A tyrosine on a helix of the addiction module toxin RelE, from the FCB group, marks the site considered here. Lysines and a leucine lie beside it, with a tryptophan and several acidic residues nearby. The binder is a nanobody, numbered sequentially rather than by an antibody scheme. All structures and binding effects described here are inferred by computation, not observed.

Target sequence: MLKLKTKWFNKWTKKNSVEDETLLAAIDNINNNLGVADLGGGLYKVRTAKTGQGKRGSYRTIVVFKKYEIAVFIYGFSKNEKDNLSNDETKYFKKLAKDLLAIDNEEYQRMIKLEEFINIKV

Starting nanobody: QVQLQESGGGLVQAGGSLRLSCAASGTTISSYIMGWYRQAPGKEREFVATIFRRGSTMYADSVKGRFTISRDNAKNTVYLQMNSLKPEDTAVYYCAVPSISTLGPDYWGQGTQVTVSS

Backbone model:
């Protein structure tokens, strides 16, 4: 199973002290249908905790997910800055999800080499 | 690095048409989502249109049905066909090469001015 961050999301995690361990837990939560909103088309909004902090002050992450195949973290926000995604953002992310789920493994490996995607370390 | 050059802007009367072009260099656009944005004087830059790698499109409500985004991967070029132009469409139009990774683009062109007179 591929577990990836986009380049933008990787920068966001560093700014917000979100570690790869937290992202792995978020993937497990999607698999178990815990603390997630299914936005359709393989797009999920997932409650994501700040490292070293409890569930209070949680972030939301936007994940493109297909069970047993791939998880790609594409966007993140704190509830302090943003209440929810706008309708336009949701439309955009749904189309992006369809695009990302159509990418083959060779293209993903090429994009990892270009650092457009970054592996989540286990 | 990716470089973007917009062209095709100008002065046009309301109801008229323009076709904007965006020539890309430094990369092959077939791997990218491509987009157009615009900025009217004194306003923030706003989304106009996006074309995804597999050809699906998304438009701002204000331009839907009047504007068409397209791409020609062989020419490494993105187009914006603008029909039924209104004075409200007056703005600097920017081509953008969003990485797969972002809501907004990492790369912007220099822009091309579109002025729609009544």
């Amino acid at each position: 199973m591929l577990k990836l961050k986009t380049k933008w999301f990787n920068k966001w995690t560093k700014k917000n002290s979100v570690e790869d361990e937290t992202l792995l837990a978020a993937i497990d939560n999607i698999n178990n249908n815990l603390g997630v909103a299914d936005l359709g088309g393989g797009l999920y909004k997932v409650r994501t905790a700040k490292t070293g902090q409890g569930k209070r002050g949680s972030y939301r992450t936007i994940v493109v997910f297909k069970k047993y195949e791939i998880a790609v973290f594409i966007y993140g926000f704190s509830k302090n800055e943003k209440d929810n995604l706008s309708n336009d953002e949701t439309k955009y992310f749904k189309k992006l999800a369809k695009d990302l789920l159509a990418i083959d493994n060779e293209e993903y490996q090429r994009m990892i080499k270009l650092e457009e995607f970054i592996n989540i370390k286990v | 690095q990716v470089q973007l050059q917009e062209s095709g802007g100008g002065l046009v009367q309301a109801g008229g048409s323009l076709r904007l072009s965006c020539a890309a260099s430094g990369t092959t656009i077939s791997s990218y989502i491509m987009g157009w944005y615009r900025q009217a004087p004194g306003k923030e830059r706003e989304f106009v249109a996006t074309i995804f790698r597999r050809g699906s499109t998304m438009y701002a409500d204000s331009v839907k049905g009047r504007f068409t985004i397209s791409r020609d991967n062989a020419k490494n070029t993105v187009y914006l066909q603008m029909n039924s132009l209104k004075p409200e469409d007056t703005a600097v139009y920017y081509c953008a090469v969003p990485s797969i990774s972002t809501l907004g683009p990492d790369y912007w062109g220099q822009g091309t001015q579109v002025t729609v007179s009544s």

Each trial alters the template, the best design so far.

## Trial 1: positions 101 and 103

For binding to the target, p.Ser101Asn with p.Leu103Phe is predicted to be inconsequential. These CDR3 positions originally rest against the target's Trp8 and Tyr92, respectively. Asn101 only grazes Tyr92 and Phe93, and Phe103 finds no lasting partner. New contacts elsewhere, including binder Tyr32 against target Glu116, may compensate. The template stays.

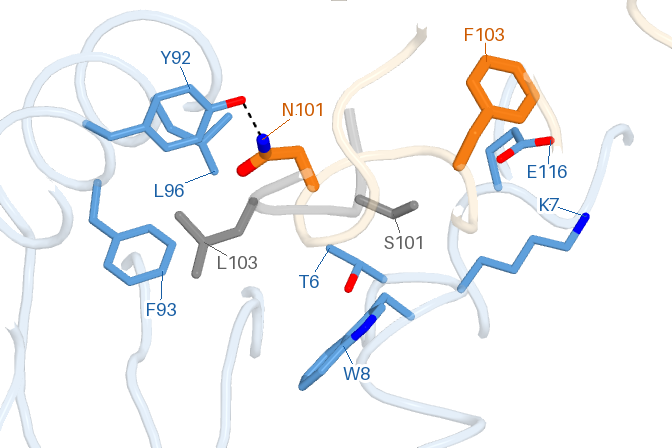
The replacements p.Ser101Asn and p.Leu103Phe near Trp8, Tyr92 and Phe93, with old side chains gray, new ones orange and target residues blue. The close-ups each come from a single predicted structure, whose polar contacts are dashed; the text follows the consensus of the predictions, so the two can differ.

## Trial 2: positions 52 and 58

Introducing p.Phe52Ile and p.Met58Glu is expected to lower binding greatly. In the template's CDR2, Phe52 lies against the target's Tyr92, Lys95, Leu96 and Asp99, while Met58 covers Asp88, Lys91, Tyr92 and Lys95. The variant cannot be placed reliably. Lost nonpolar coverage of this helix is a plausible cause, but neither replacement can be blamed individually.

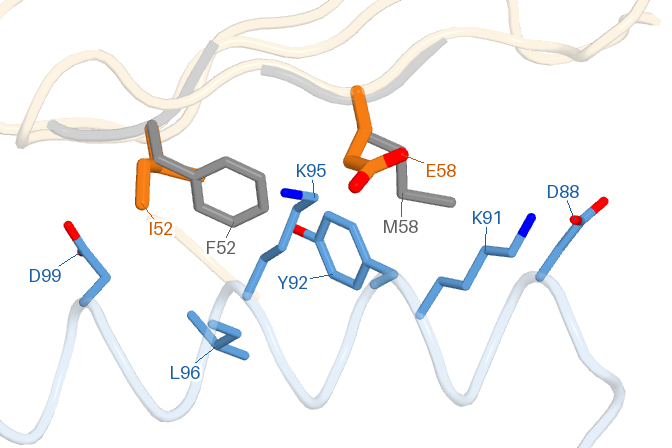
The replacements p.Phe52Ile and p.Met58Glu, laid onto the earlier pose, near target Tyr92, Lys95 and Leu96.

## Trial 3: positions 53 and 57

The pair p.Arg53Asn and p.Thr57Ile is classed as affinity-reducing in the prediction. The template's Arg53 forms a salt bridge with target Glu107, and its Thr57 backbone hydrogen-bonds to target Lys95. Asparagine cannot form a salt bridge, but the variant's placement is too uncertain to explain the result.

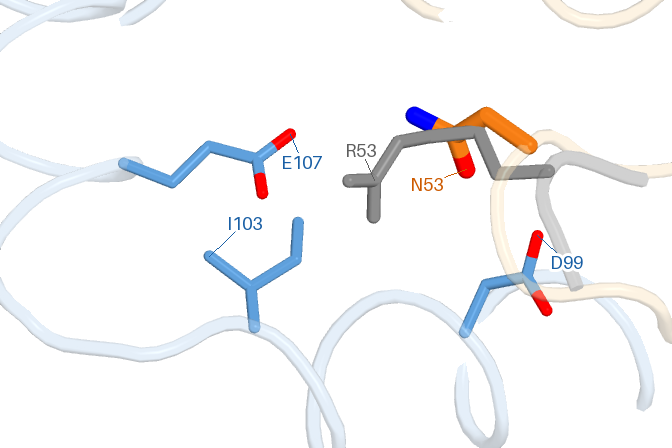
The replacement p.Arg53Asn near target Asp99, Ile103 and Glu107.

## Trial 4: positions 99 and 103

With p.Ser99His and p.Leu103Lys, predicted binding is probably indistinguishable from the template's. Binder position 99, previously without a regular partner, now meets target Glu116. Lys103 leaves the target's Tyr92 for Trp8 and Tyr75, but approaches the like charge of Lys82. Gains and costs may cancel, and neither replacement is kept.

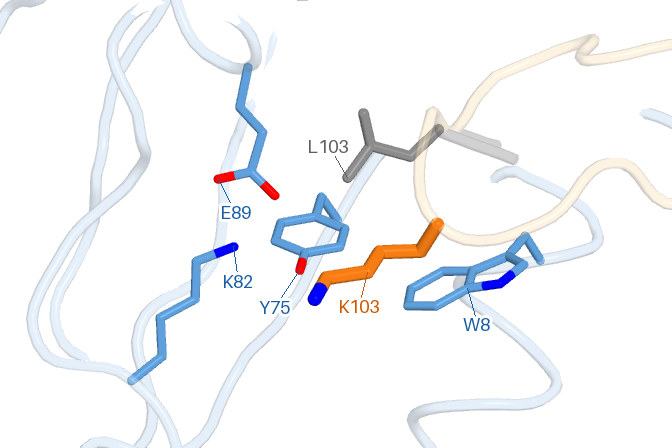
The replacement p.Leu103Lys near target Trp8, Tyr75 and Lys82, with the old binder laid onto the new pose.

## Trial 5: position 53

For binding to the target, p.Arg53Leu is predicted to be strongly beneficial. The salt bridge to target Glu107 disappears. Leucine instead settles against the target's Asp99, Ile103 and Met111, with its backbone hydrogen-bonded to Asp99. In CDR1, Ser31 picks up a hydrogen bond to Glu107, and Tyr32 reaches target Leu114 and Glu116. Covering a nonpolar patch appears to be worth more than the ion pair. This variant becomes the template.

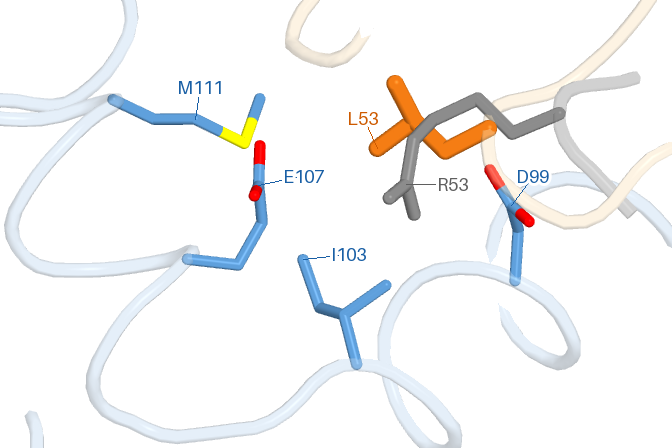
The replacement p.Arg53Leu among target Asp99, Ile103, Glu107 and Met111.

## Trial 6: position 100

Introducing p.Ile100Leu should leave predicted binding intact. In the template's CDR3, Ile100 touches the target's Leu96 and Phe117 and makes a backbone hydrogen bond to Tyr92. Leucine keeps Phe117 and exchanges Leu96 for Thr6, while the hydrogen bond passes to binder Ser99. An aliphatic side chain of equal size seems to be accommodated, though isoleucine is retained.

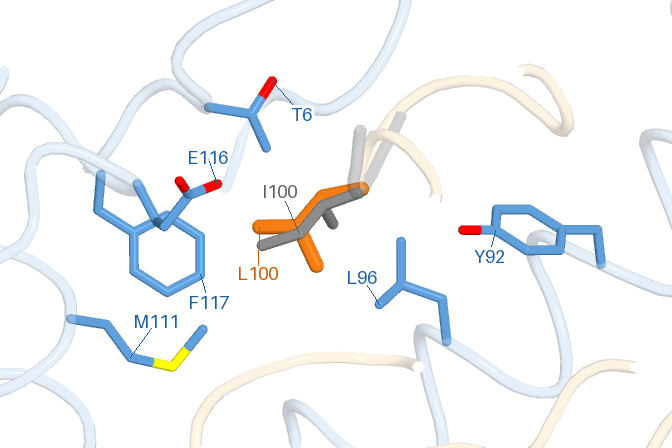
The replacement p.Ile100Leu near target Thr6, Tyr92, Leu96 and Phe117.

## Trial 7: positions 53 and 58

Together, p.Leu53Arg and p.Met58Ile are modelled as strongly affinity-reducing. Ile58 preserves methionine's contacts with target Tyr92 and Lys95. Arg53 forms a salt bridge with target Asp99 but gives up Ile103, Met111 and the backbone hydrogen bond. This agrees with the preference for leucine in trial 5, although Ile58 may also contribute.

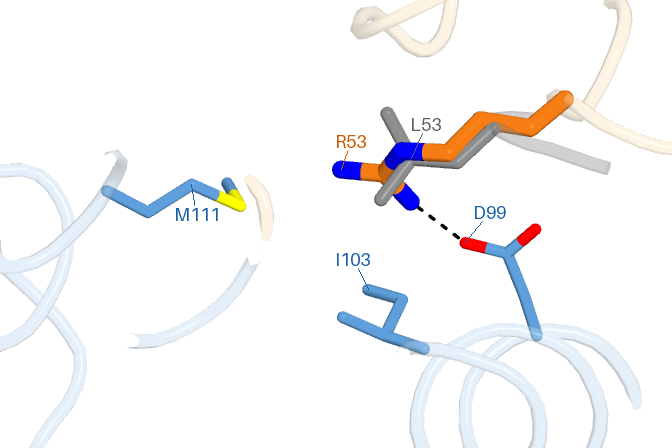
The replacement p.Leu53Arg near target Asp99, Ile103 and Met111.

## Trial 8: position 100

The p.Ile100Val variant is predicted to bind far more loosely than the template. Valine touches the target's Thr6 and Leu96 but loses Phe117 and the backbone hydrogen bond to Tyr92. Unlike leucine, it prompts no substitute bond from binder Ser99. Being a carbon shorter, it may also underfill the space.

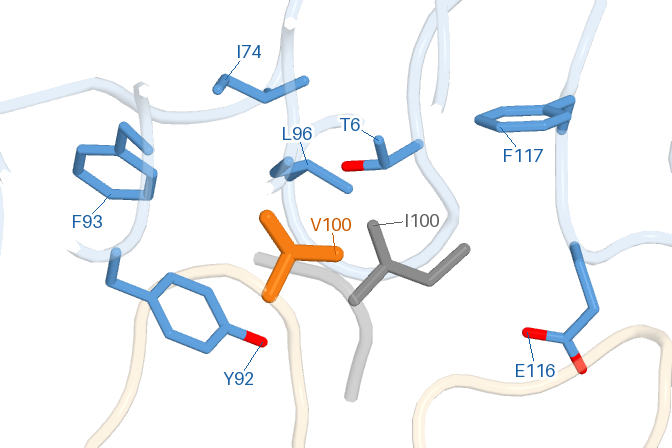
The replacement p.Ile100Val near target Thr6, Tyr92, Leu96 and Phe117.

## Trial 9: position 58

For binding to the target, p.Met58Tyr is computed to be harmful. The ring keeps target Tyr92 but trades Lys95 for Lys91, and binder Ile100 loses its hydrogen bond to Tyr92. A bulky, rigid ring may fit this helix less readily than flexible methionine.

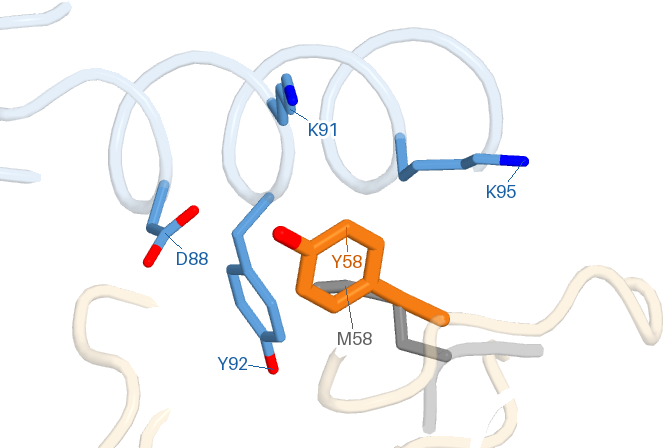
The replacement p.Met58Tyr beside target Lys91, Tyr92 and Lys95.

## Trial 10: positions 31 and 100

Introducing p.Ser31Thr with p.Ile100Leu is expected to lower binding sharply. Ser31 hydrogen-bonds to the target's Glu107 and Arg110, whereas threonine leans on Met111 instead. Binder Leu53 loses both Met111 and Ile103 on the target. Leu100 sits as it does in trial 6, where it is tolerated alone, so suspicion falls on threonine's extra methyl group or on the combination.

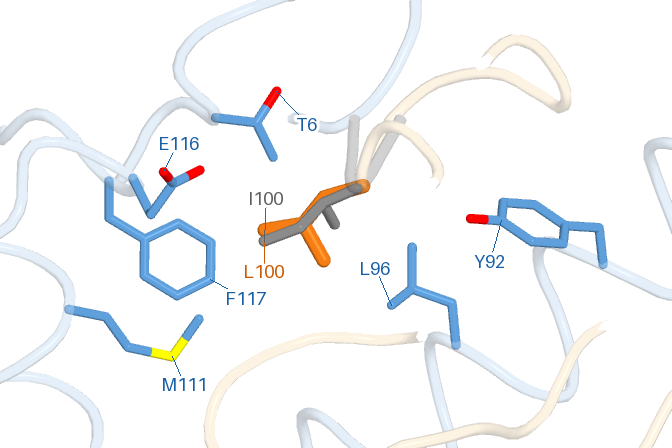
The replacement p.Ile100Leu near target Thr6, Tyr92 and Phe117.

## Trial 11: position 54

The replacement p.Arg54Ala is affinity-neutral in the model. Alanine gives up arginine's contacts with target Ala102 and Ile103, but rests against Asp99 and preserves the backbone hydrogen bond to it. The main chain seems to matter more here than the long side chain. The template is unchanged.

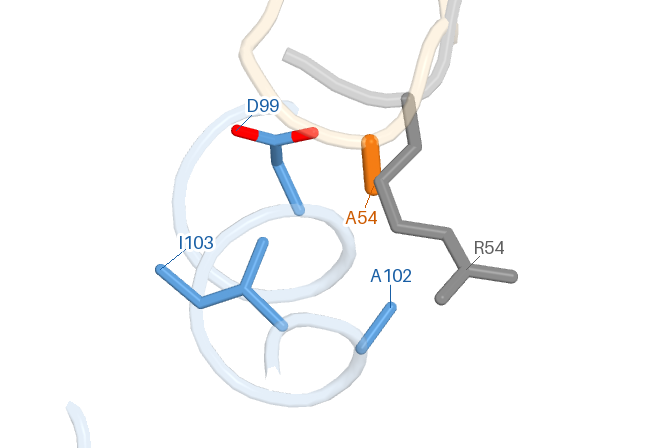
The replacement p.Arg54Ala near target Asp99, Ala102 and Ile103.

## Trial 12: position 33

With p.Ile33Val, predicted binding is looser than the template's. Ile33 only brushes the target's Tyr92, Leu96 and Asp99, and valine still brushes Tyr92 and Leu96. However, binder Tyr32, Phe52 and Leu53 lose target Leu114, Asp99 and Ile103, respectively. Isoleucine may act indirectly, supporting its neighbors.

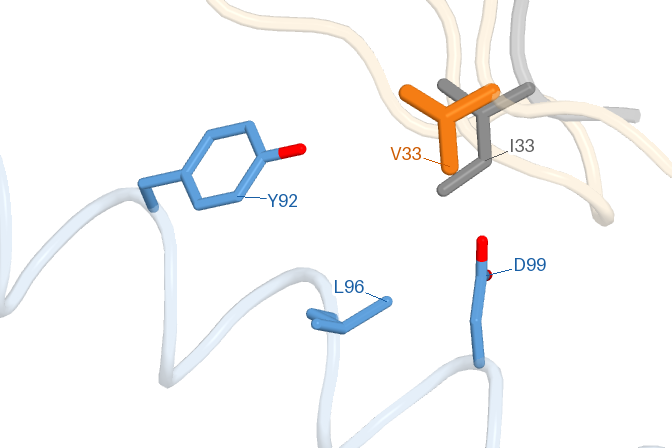
The replacement p.Ile33Val near target Tyr92, Leu96 and Asp99.

## Trial 13: positions 100 and 103

For binding to the target, p.Ile100Phe with p.Leu103Ile is predicted to be detrimental. Phe100 spreads across the target's Thr6, Leu96, Glu116 and Phe117, and binder Ser99 takes over the hydrogen bond to Tyr92. Ile103 touches Tyr92 just as leucine does. Binder Tyr32 and Arg54 lose target Leu114 and Ile103, perhaps because the ring shifts the fit, but the two replacements cannot be separated.

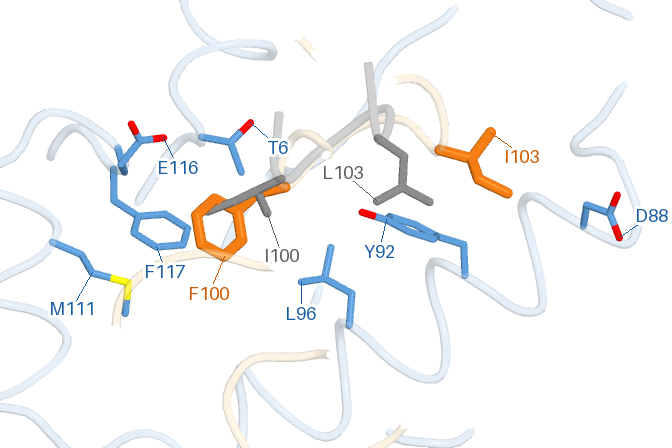
The replacements p.Ile100Phe and p.Leu103Ile near target Thr6, Tyr92, Leu96 and Phe117.

## Trial 14: positions 58 and 99

Introducing p.Met58Glu and p.Ser99Asp is expected to leave binding much as it is. Glu58 exchanges nonpolar contact with target Tyr92 and Lys95 for salt bridges to Lys91 and Lys95. The binder's new Asp99 lies against target Trp8, which serine only skims, and binder Asp106 pairs with target Lys7. The cost of stripping water from the added charges may offset these gains. Neither replacement is carried forward.

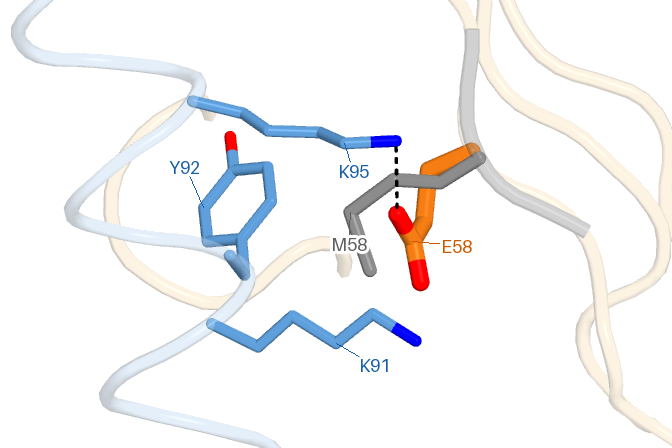
The replacement p.Met58Glu beside target Lys91, Tyr92 and Lys95.

## Trial 15: position 99

The replacement p.Ser99Asn is classed as affinity-enhancing in the prediction. Asparagine turns serine's glancing contact with target Trp8 into a firmer one, and binder Asp106 gains the salt bridge to target Lys7. Aspartate gives the same contacts in trial 14. A neutral amide may suit the tryptophan ring better, though the accompanying Glu58 clouds that comparison. Asn99 joins the template.

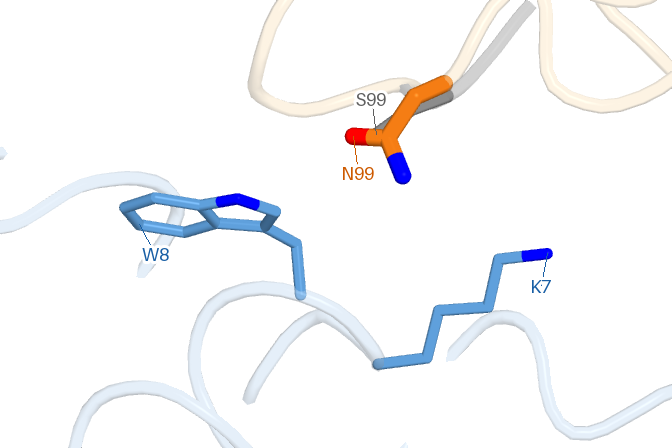
The replacement p.Ser99Asn near target Lys7 and Trp8.

## Trial 16: positions 54 and 56

With p.Arg54Lys and p.Ser56Asp, modelled binding is tighter than the template's. Lys54 keeps the backbone hydrogen bond to target Asp99 and the contacts with Ala102 and Ile103. Ser56 has no regular partner, whereas Asp56 forms a salt bridge with target Lys95. That ion pair is a plausible contributor, but neither replacement is tested alone. Both are kept.

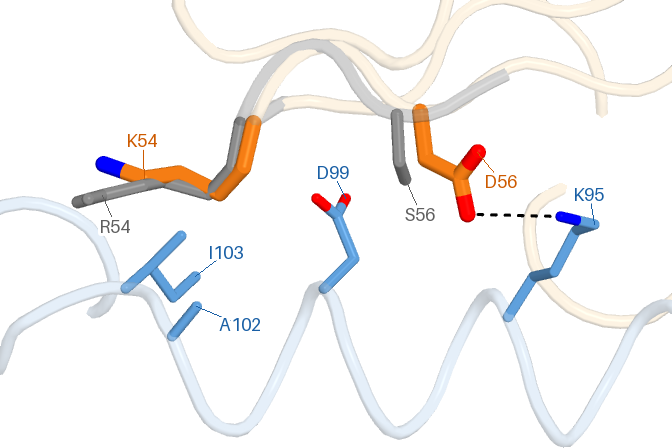
The replacements p.Arg54Lys and p.Ser56Asp near target Lys95, Asp99, Ala102 and Ile103.

## What the target asks of a binder

The best design carries p.Arg53Leu, p.Arg54Lys, p.Ser56Asp and p.Ser99Asn. Its interface is modelled with confidence, and its predicted binding is far better than the starting nanobody's.

Final nanobody: QVQLQESGGGLVQAGGSLRLSCAASGTTISSYIMGWYRQAPGKEREFVATIFLKGDTMYADSVKGRFTISRDNAKNTVYLQMNSLKPEDTAVYYCAVPNISTLGPDYWGQGTQVTVSS

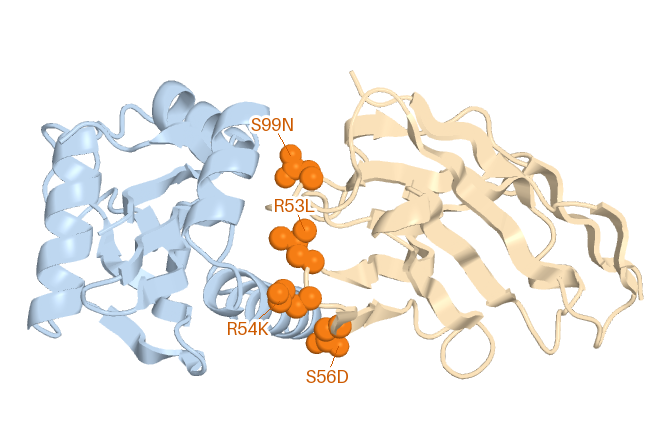
The whole final complex, with the target pale blue, the binder pale orange and side chains that differ from the start as orange spheres.

The predictions favor nonpolar coverage of the target's helix around Tyr92, Lys95 and Leu96, supplied by binder Phe52 and Met58. They favor leucine at binder position 53 against the target's Ile103 and Met111, and isoleucine or leucine at 100, with Ile33 in apparent support. Binder position 54 tolerates different side chains while its backbone bonds to target Asp99.

Around this core, the favored design is polar: Ser31 bonds to target Glu107, Asn99 rests against target Trp8, and Asp56 and Asp106 pair with target Lys95 and Lys7.

The predictions argue against arginine at binder position 53, valine at 33 or 100, and tyrosine at 58. Threonine at 31 and phenylalanine at 100 are also suspect, though each appears only alongside another replacement. At this site, a salt bridge seems most useful when it adds to the nonpolar contacts without displacing them.